# Minibinder variants against a Vibrionaceae HIT domain-containing protein

The starting design is a 92-residue minibinder that lays one strand and one helix against a HIT domain-containing protein from Vibrionaceae.

Target sequence: MNTTILETEYFTVSQCNDCDLPGYLIVMYKDHLRELSELPHEAKCQLGVLLSEVESSITKVLAPEKVYCCKFGEAASIIHFHLFPRTVLLSKSFLSIYPEQQGLIHGPLLFDWARDYYKVKVGCFSPNTIAAFNKIKAILSSVGITKASR

Starting design: GYSPEDQALIDKLLAEAQAFVDEFDADMKVEIIELDLPNPTAEGVVVILEGEEDVYVFFVDGGEVYARIFKTKEAADAFVEQLKAELIAKQQ

This is the structural model for those sequences.
């Protein structure tokens, strides 16, 4: 199974592997650290650029209304961020169930609901999710985020 | 032959795999496999696409088209063998 889009010295960027949502990416540190304050200085500096470039790539491919960026870490012992595109279609699906939120969507509720509603067997994606994966991979491979290019 | 419903799903599978090839790499090696199942259905038709860096397997499950991504042809072939075994078991 290959859901990896990009790998740096410190982080991987991958398609979330059990949720069939185009452009839903995970940025994960490559070692067991729980808190951001524990990251090496260079990893701390790289993280901001990486999160920004990943968000930008998602926006270019999917044009979402918002890209949620979340870190919780309740179950996992590894630092990771969810980069989650809230598209117009996803918002419409959510509002069909939660119509009272038409004026203002409760982001955490939508995020939690979507992850369950679109859950799939690990690695089984629709063609739309695979197409988004490839487009984002192409964009991020052309950007000099990694230190390997120096 | 296949039932009209199964043929429609096979046509959709092939069209979606071809659209993927056309969009990303027209030079992908395309392999269409008809798995030897006791009861031939759309779920027994698989498309393997070999790109420069990744290998894709397109297939039908529950009336929908899905795909998986692999680093190597060997891993993709292993998945297809596993899928065949699961489909045979499902038909028993």
């Amino acid at each position: 199974m290959n859901t990896t889009i990009l790998e740096t010295e410190y982080f991987t960027v991958s398609q979330c592997n059990d949720c069939d949502l185009p452009g839903y990416l995970i940025v994960m540190y490559k070692d067991h650290l729980r808190e951001l304050s524990e990251l090496p200085h260079e990893a701390k500096c790289q993280l901001g650029v990486l999160l920004s470039e990943v968000e930008s790539s998602i926006t270019k491919v999917l044009a979402p209304e918002k890209v949620y960026c979340c870190k919780f870490g309740e179950a996992a012992s590894i630092i990771h961020f969810h980069l989650f595109p809230r598209t117009v279609l996803l918002s419409k699906s959510f509002l069909s169930i939660y119509p009272e939120q038409q004026g203002l969507i409760h982001g955490p509720l939508l995020f939690d609901w979507a992850r369950d509603y679109y859950k799939v067997k690990v690695g089984c994606f629709s063609p739309n999710t695979i197409a988004a994966f490839n487009k984002i991979k192409a964009i991020l491979s052309s950007v000099g985020i990694t230190k390997a290019s120096r | 032959g296949y039932s009209p419903e199964d043929q429609a799903l096979i046509d959709k599978l092939l069209a979606e795999a071809q659209a993927f090839v056309d969009e990303f790499d027209a030079d992908m090696k395309v392999e269409i496999i008809e798995l030897d199942l006791p009861n031939p259905t759309a779920e027994g038709v698989v498309v393997i696409l070999e790109g420069e860096e990744d290998v894709y397997v397109f297939f039908v499950d529950g009336g929908e088209v899905y795909a998986r991504i692999f680093k190597t042809k060997e891993a993709a072939d292993a998945f297809v063998e596993q899928l065949k075994a699961e489909l045979i078991a499902k038909q028993q």

Binder strand 4 makes backbone hydrogen bonds from Ala67 to target Phe125 and from Ile69 to target Asn2. The binder's Phe20, Phe24, Tyr56, Phe58, Val65 and Ile69 cover a target helix beginning at Pro127. At the rim, binder Glu23 pairs with target Lys135, and binder Glu53 and Asp54 with target Lys137. All structures and binding outcomes here are in silico predictions, not measurements.

Each design is made from, and compared with, the best design so far. Its substitutions are dropped unless noted as kept.

Design 1. For the D61P+R68E+I69M variant, predicted binding is far worse. Binder Arg68 originally hydrogen-bonds to the backbone of target Val122, Ile69 rests on target Ile130 and Phe133, and Asp61 grazes target Lys121. The variant has no reliable placement. Proline may distort strand 3, though the charge reversal at 68 could also contribute.

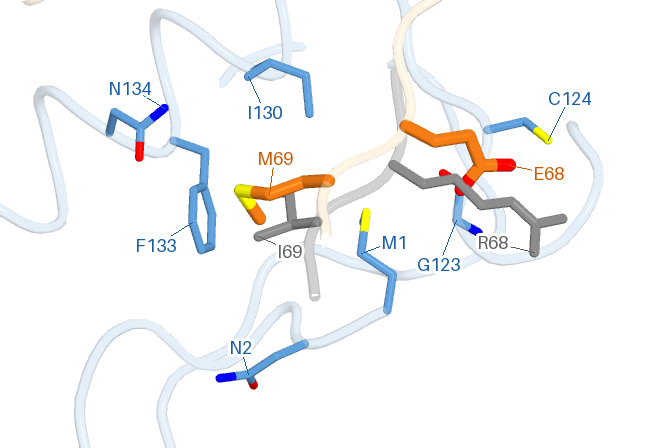
I69M and R68E near target Gly123, Ile130 and Phe133, with old side chains gray, new ones orange and target residues blue. These views use one predicted model apiece and draw its polar contacts as dashes; only those that persist from model to model count as bonds in the text.

Design 2. In this model, A67F+R68K appears to leave the binder much worse at binding the target. Binder Ala67 sits where the two backbones meet, at target Phe125. No dependable pose emerges, perhaps because a phenyl ring cannot fit there.

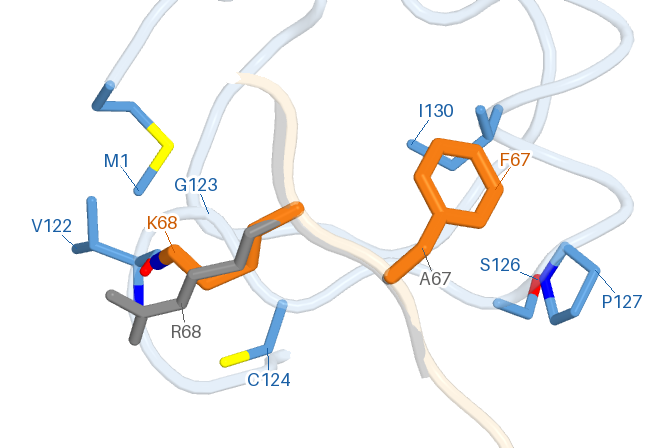
A67F and R68K overlaid on the earlier pose, near target Val122, Pro127 and Ile130.

Design 3. Flag on D54Y+A67D: possible large loss of predicted affinity. Tyrosine removes the charge that binder Asp54 offers target Lys137, while aspartate puts a charge beside the backbone pairing with target Phe125. Burying that carboxylate is probably costly, but the variant's position is uncertain.

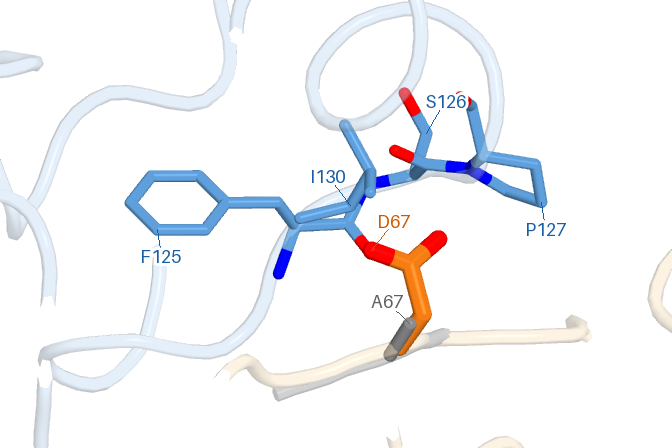
A67D overlaid on the earlier pose, near target Phe125 and Ile130.

Design 4. For the F24K+Y66V variant, the modelled interface is much weaker. Binder Phe24 lies across target Ala131, Asn134 and Lys135, and Tyr66 against target Phe125. The variant finds no clear seat. Lysine at 24 plausibly sacrifices packing and repels target Lys135.

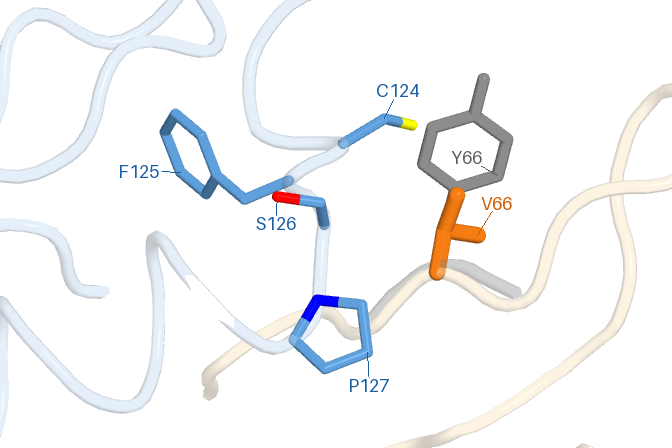
Y66V overlaid on the earlier pose, near target Cys124, Phe125 and Ser126.

Design 5. In this model, F24W+R68P appears to make binding far poorer. The new contacts are unresolved. Proline lacks both a backbone NH and the side chain that reaches toward target Val122, so it may disrupt strand 4. Tryptophan may also crowd the target helix.

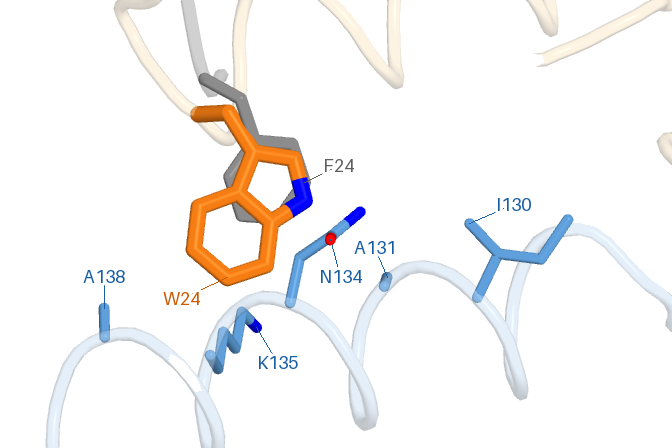
F24W beside target Ala131, Asn134 and Lys135.

Design 6. Flag on F24S+Y56Q+V65N: possible steep drop in computed affinity. Binder Tyr56 touches target Ile130 and hydrogen-bonds to target Asn134, while Val65 meets target Pro127. With these and Phe24 exchanged for polar, nonaromatic residues, no convincing complex forms, suggesting that the target helix needs hydrophobic cover.

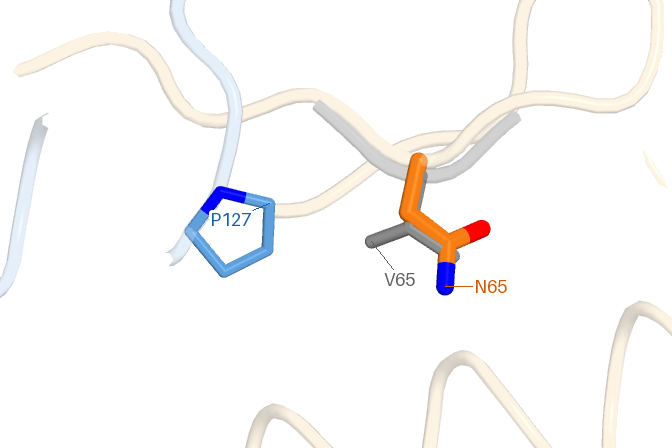
V65N overlaid on the earlier pose, near target Pro127.

Design 7. For the E16F+D54E variant, predicted binding is worse. Binder Glu16 only brushes target Pro127, while Asp54 links target Asn2 and Lys137. Glutamate keeps the charge at 54 but lengthens its reach. Without a trustworthy pose, the contacts do not explain the loss.

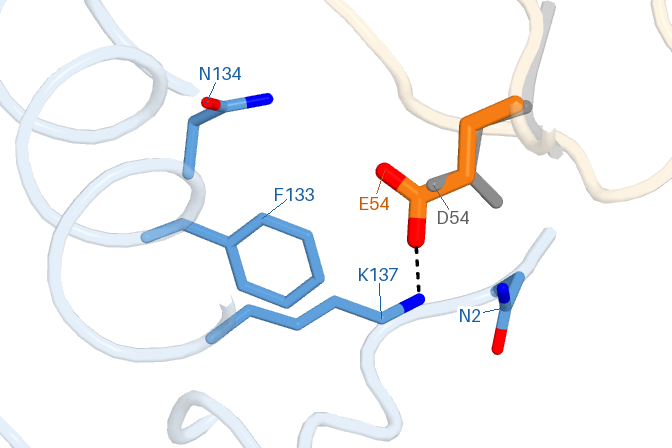
D54E beside target Asn2 and Lys137.

Design 8. In this model, D54Y+I69S appears to weaken binding greatly. Serine is probably too small and polar to replace binder Ile69 against target Ile130 and Phe133. Tyrosine also adds bulk near target Asn2, and the variant cannot be placed reliably.

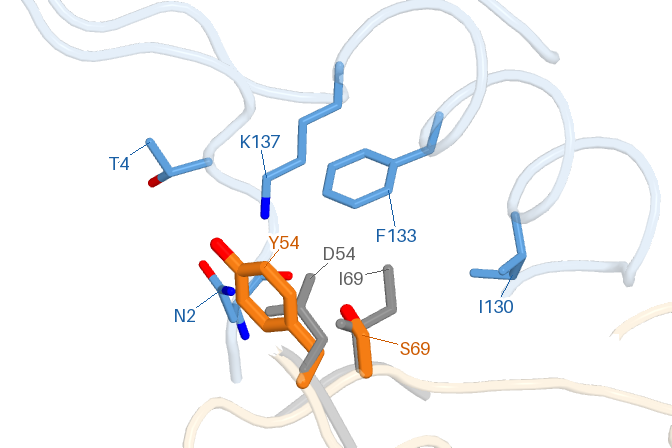
D54Y and I69S overlaid on the earlier pose, near target Asn2, Phe133 and Lys137.

Design 9. Flag on A67M+I69M+F70Y: possible major loss of predicted affinity. Binder Phe70 only skims target Met1 and Asn2, whereas Ala67 and Ile69 hold the backbone pairing. The new arrangement is uncertain, but long methionines could push the chains apart.

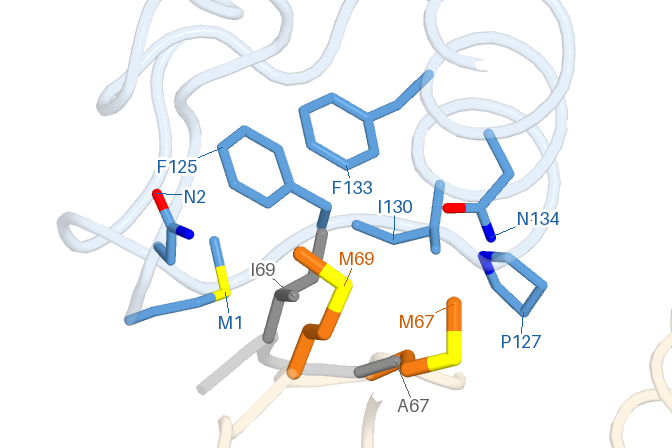
A67M and I69M beside target Phe125, Ile130 and Phe133.

Design 10. For the Y56M+V65I variant, modelled binding is far weaker. Methionine removes the ring lying on target Ile130, and isoleucine adds bulk by target Pro127. No firm pose results, so hydrophobicity alone seems insufficient at these positions.

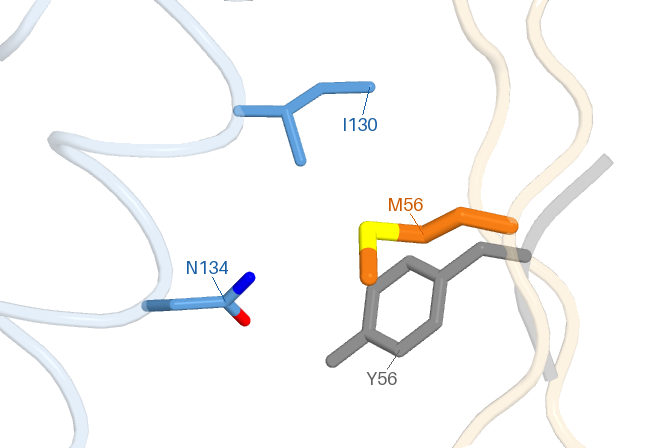
Y56M beside target Ile130 and Asn134.

Design 11. In this model, D54N+Y66M appears to leave the binder far better at binding the target. Where binder Tyr66 meets only target Phe125, Met66 spreads over target Cys124, Phe125 and Ser126. Asn54 retains the hydrogen bond to target Asn2 but gives up the salt bridge to target Lys137, and binder Asp61 gains one with target Lys121. Flexible methionine may follow the target loop better than a rigid ring, though neither substitution is tested alone. Both are kept.

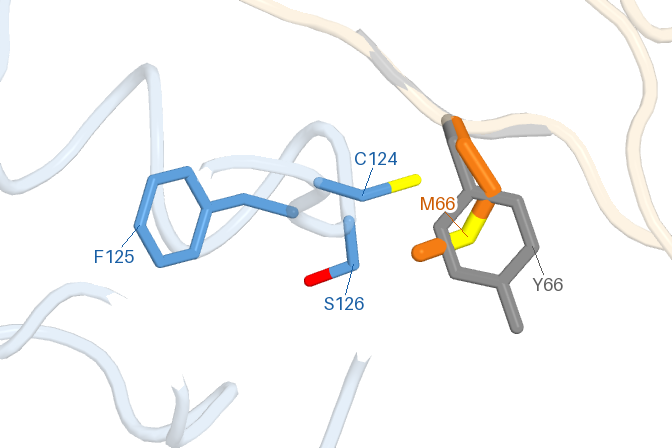
Y66M beside target Cys124, Phe125 and Ser126.

Design 12. Flag on Y56L+R68Y: possible loss of predicted affinity. Binder Leu56 still touches target Ile130 but no longer reaches target Asn134. Tyr68 stays against target Gly123 and Cys124, without arginine's hydrogen bond to target Val122. Leucine may cover the helix less fully than a ring does, but the two effects cannot be separated.

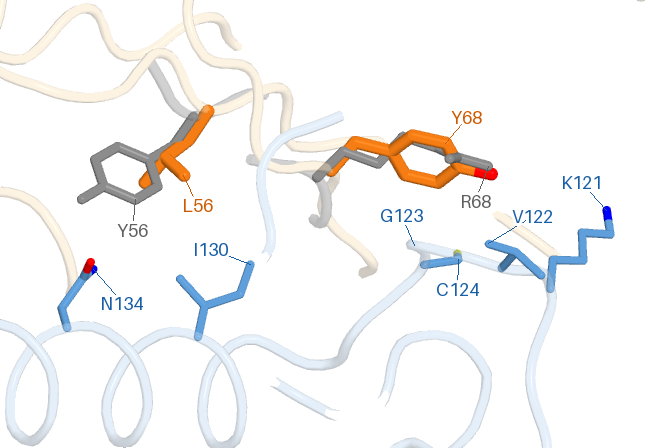
R68Y and Y56L beside target Gly123, Cys124, Ile130 and Asn134.

Design 13. For the F58R+F59V variant, computed binding is much worse. In the best design so far, binder Phe58 covers target Pro127 and Phe59 touches target Cys124. The variant docks ambiguously, plausibly because a charged group and a short side chain replace those nonpolar contacts poorly.

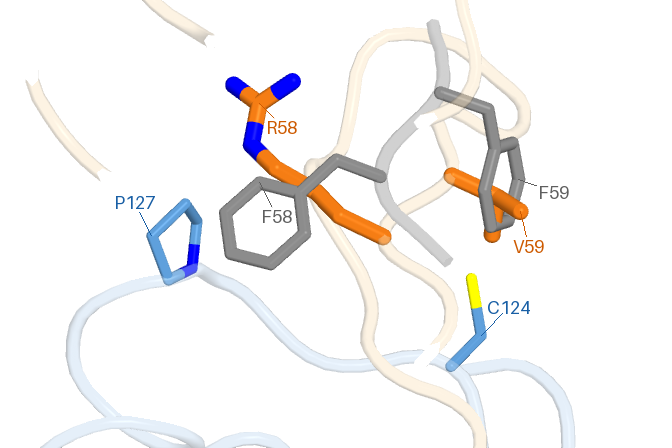
F58R and F59V overlaid on the earlier pose, near target Cys124 and Pro127.

Design 14. In this model, F58Y+A75E appears to improve binding. Binder Tyr58 preserves the ring against target Pro127, a commonly favorable pairing. Position 75, in helix 2, has no lasting target contact before or after, so the contacts leave the gain unexplained. Both substitutions are kept.

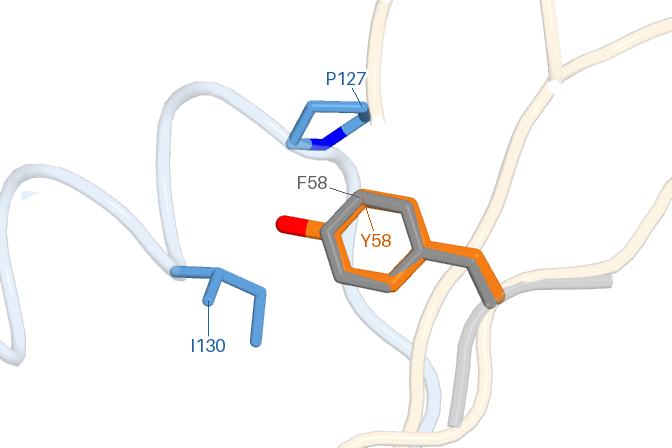
F58Y beside target Pro127 and Ile130.

Design 15. Flag on A26P+Y56F+R68Q: possible gain in predicted affinity. Binder Phe56 loses the hydrogen bond to target Asn134 but now touches target Phe133 as well as Ile130. Gln68 retains only target Gly123, and loop position 26 still makes no steady contact. Binder Asn54 shifts its hydrogen bond from target Asn2 to Lys137, against which binder Glu53 now packs. Broader nonpolar contact may outweigh the hydrogen bonds lost at 56 and 68, but the gain belongs to the set. All three are kept.

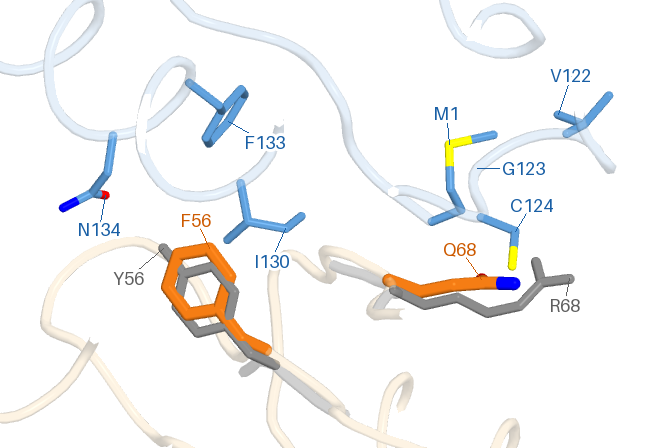
R68Q and Y56F beside target Gly123, Ile130 and Phe133.

Design 16. For the F24Q+I69N variant, the interface is predicted to be far weaker. Binder Ile69 by now nestles among target Asn2, Phe125, Ile130 and Phe133, while Phe24 still covers the target helix. Polar amides probably suit these sites poorly, and no credible pose remains.

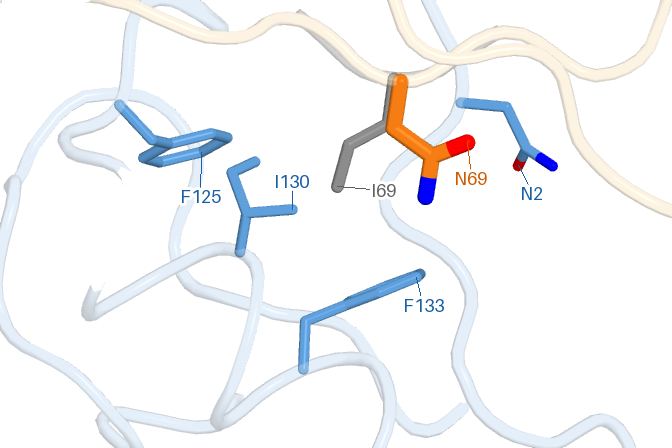
I69N overlaid on the earlier pose, near target Phe125, Ile130 and Phe133.

Design 17. In this model, A67R+K71Y appears to impair binding severely. The binder adopts a different pose. Position 67 leaves target Phe125 and Ile130, with arginine hydrogen-bonding to the backbone of target Asp116, Tyr117 and Lys119. Position 71 moves from target Asn2 to target Leu89 and Asn128. Arginine likely cannot fit alanine's original space.

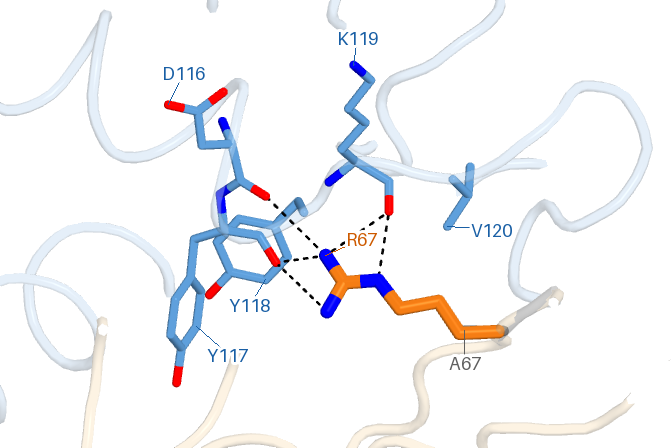
A67R near target Asp116, Tyr117 and Lys119, with the old binder overlaid on the new pose.

Design 18. Flag on M66W+A67V+I69L: possible large fall in modelled affinity. Both backbone hydrogen bonds survive, and binder Trp66 and Val67 add contacts with target Val120 and Pro127, respectively. However, Leu69 stops packing against target Asn2 and Phe125. Binder Glu53, Phe56 and Tyr58 also lose their respective packing with target Lys137, Phe133 and Pro127. Extra bulk on strand 4 may lift its neighbors away.

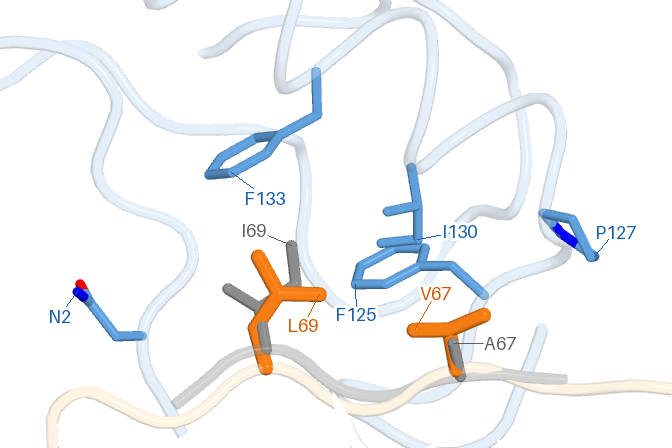
I69L and A67V beside target Phe125, Pro127, Ile130 and Phe133.

Design 15 is the best overall, with predicted binding far better than the start. It carries A26P+D54N+Y56F+F58Y+Y66M+R68Q+A75E.

Final sequence: GYSPEDQALIDKLLAEAQAFVDEFDPDMKVEIIELDLPNPTAEGVVVILEGEENVFVYFVDGGEVMAQIFKTKEEADAFVEQLKAELIAKQQ

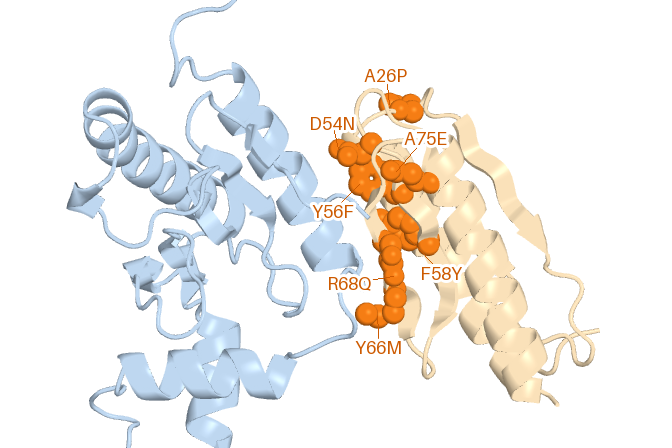
The final complex, with the target pale blue, the binder pale orange and side chains that differ from the start as orange spheres.

The predictions favor a binder whose strand 4 pairs with the backbone of target Phe125 and Asn2, with a small alanine at 67 and a hydrophobic isoleucine at 69. Around it they favor flexible methionine at 66 along the target loop, and aromatic rings at 20, 24, 56 and 58 over the target helix. At the rim, the preferred design sets acidic residues at 23, 53 and 61 against target lysines, and uses neutral amides at 54 and 68. The predictions disfavor bulk or charge at 67, polar replacements at 24 or 69, loss of the rings at 56 or 58, and proline within the strands. Because every substitution comes in a group, each single-position preference remains an inference.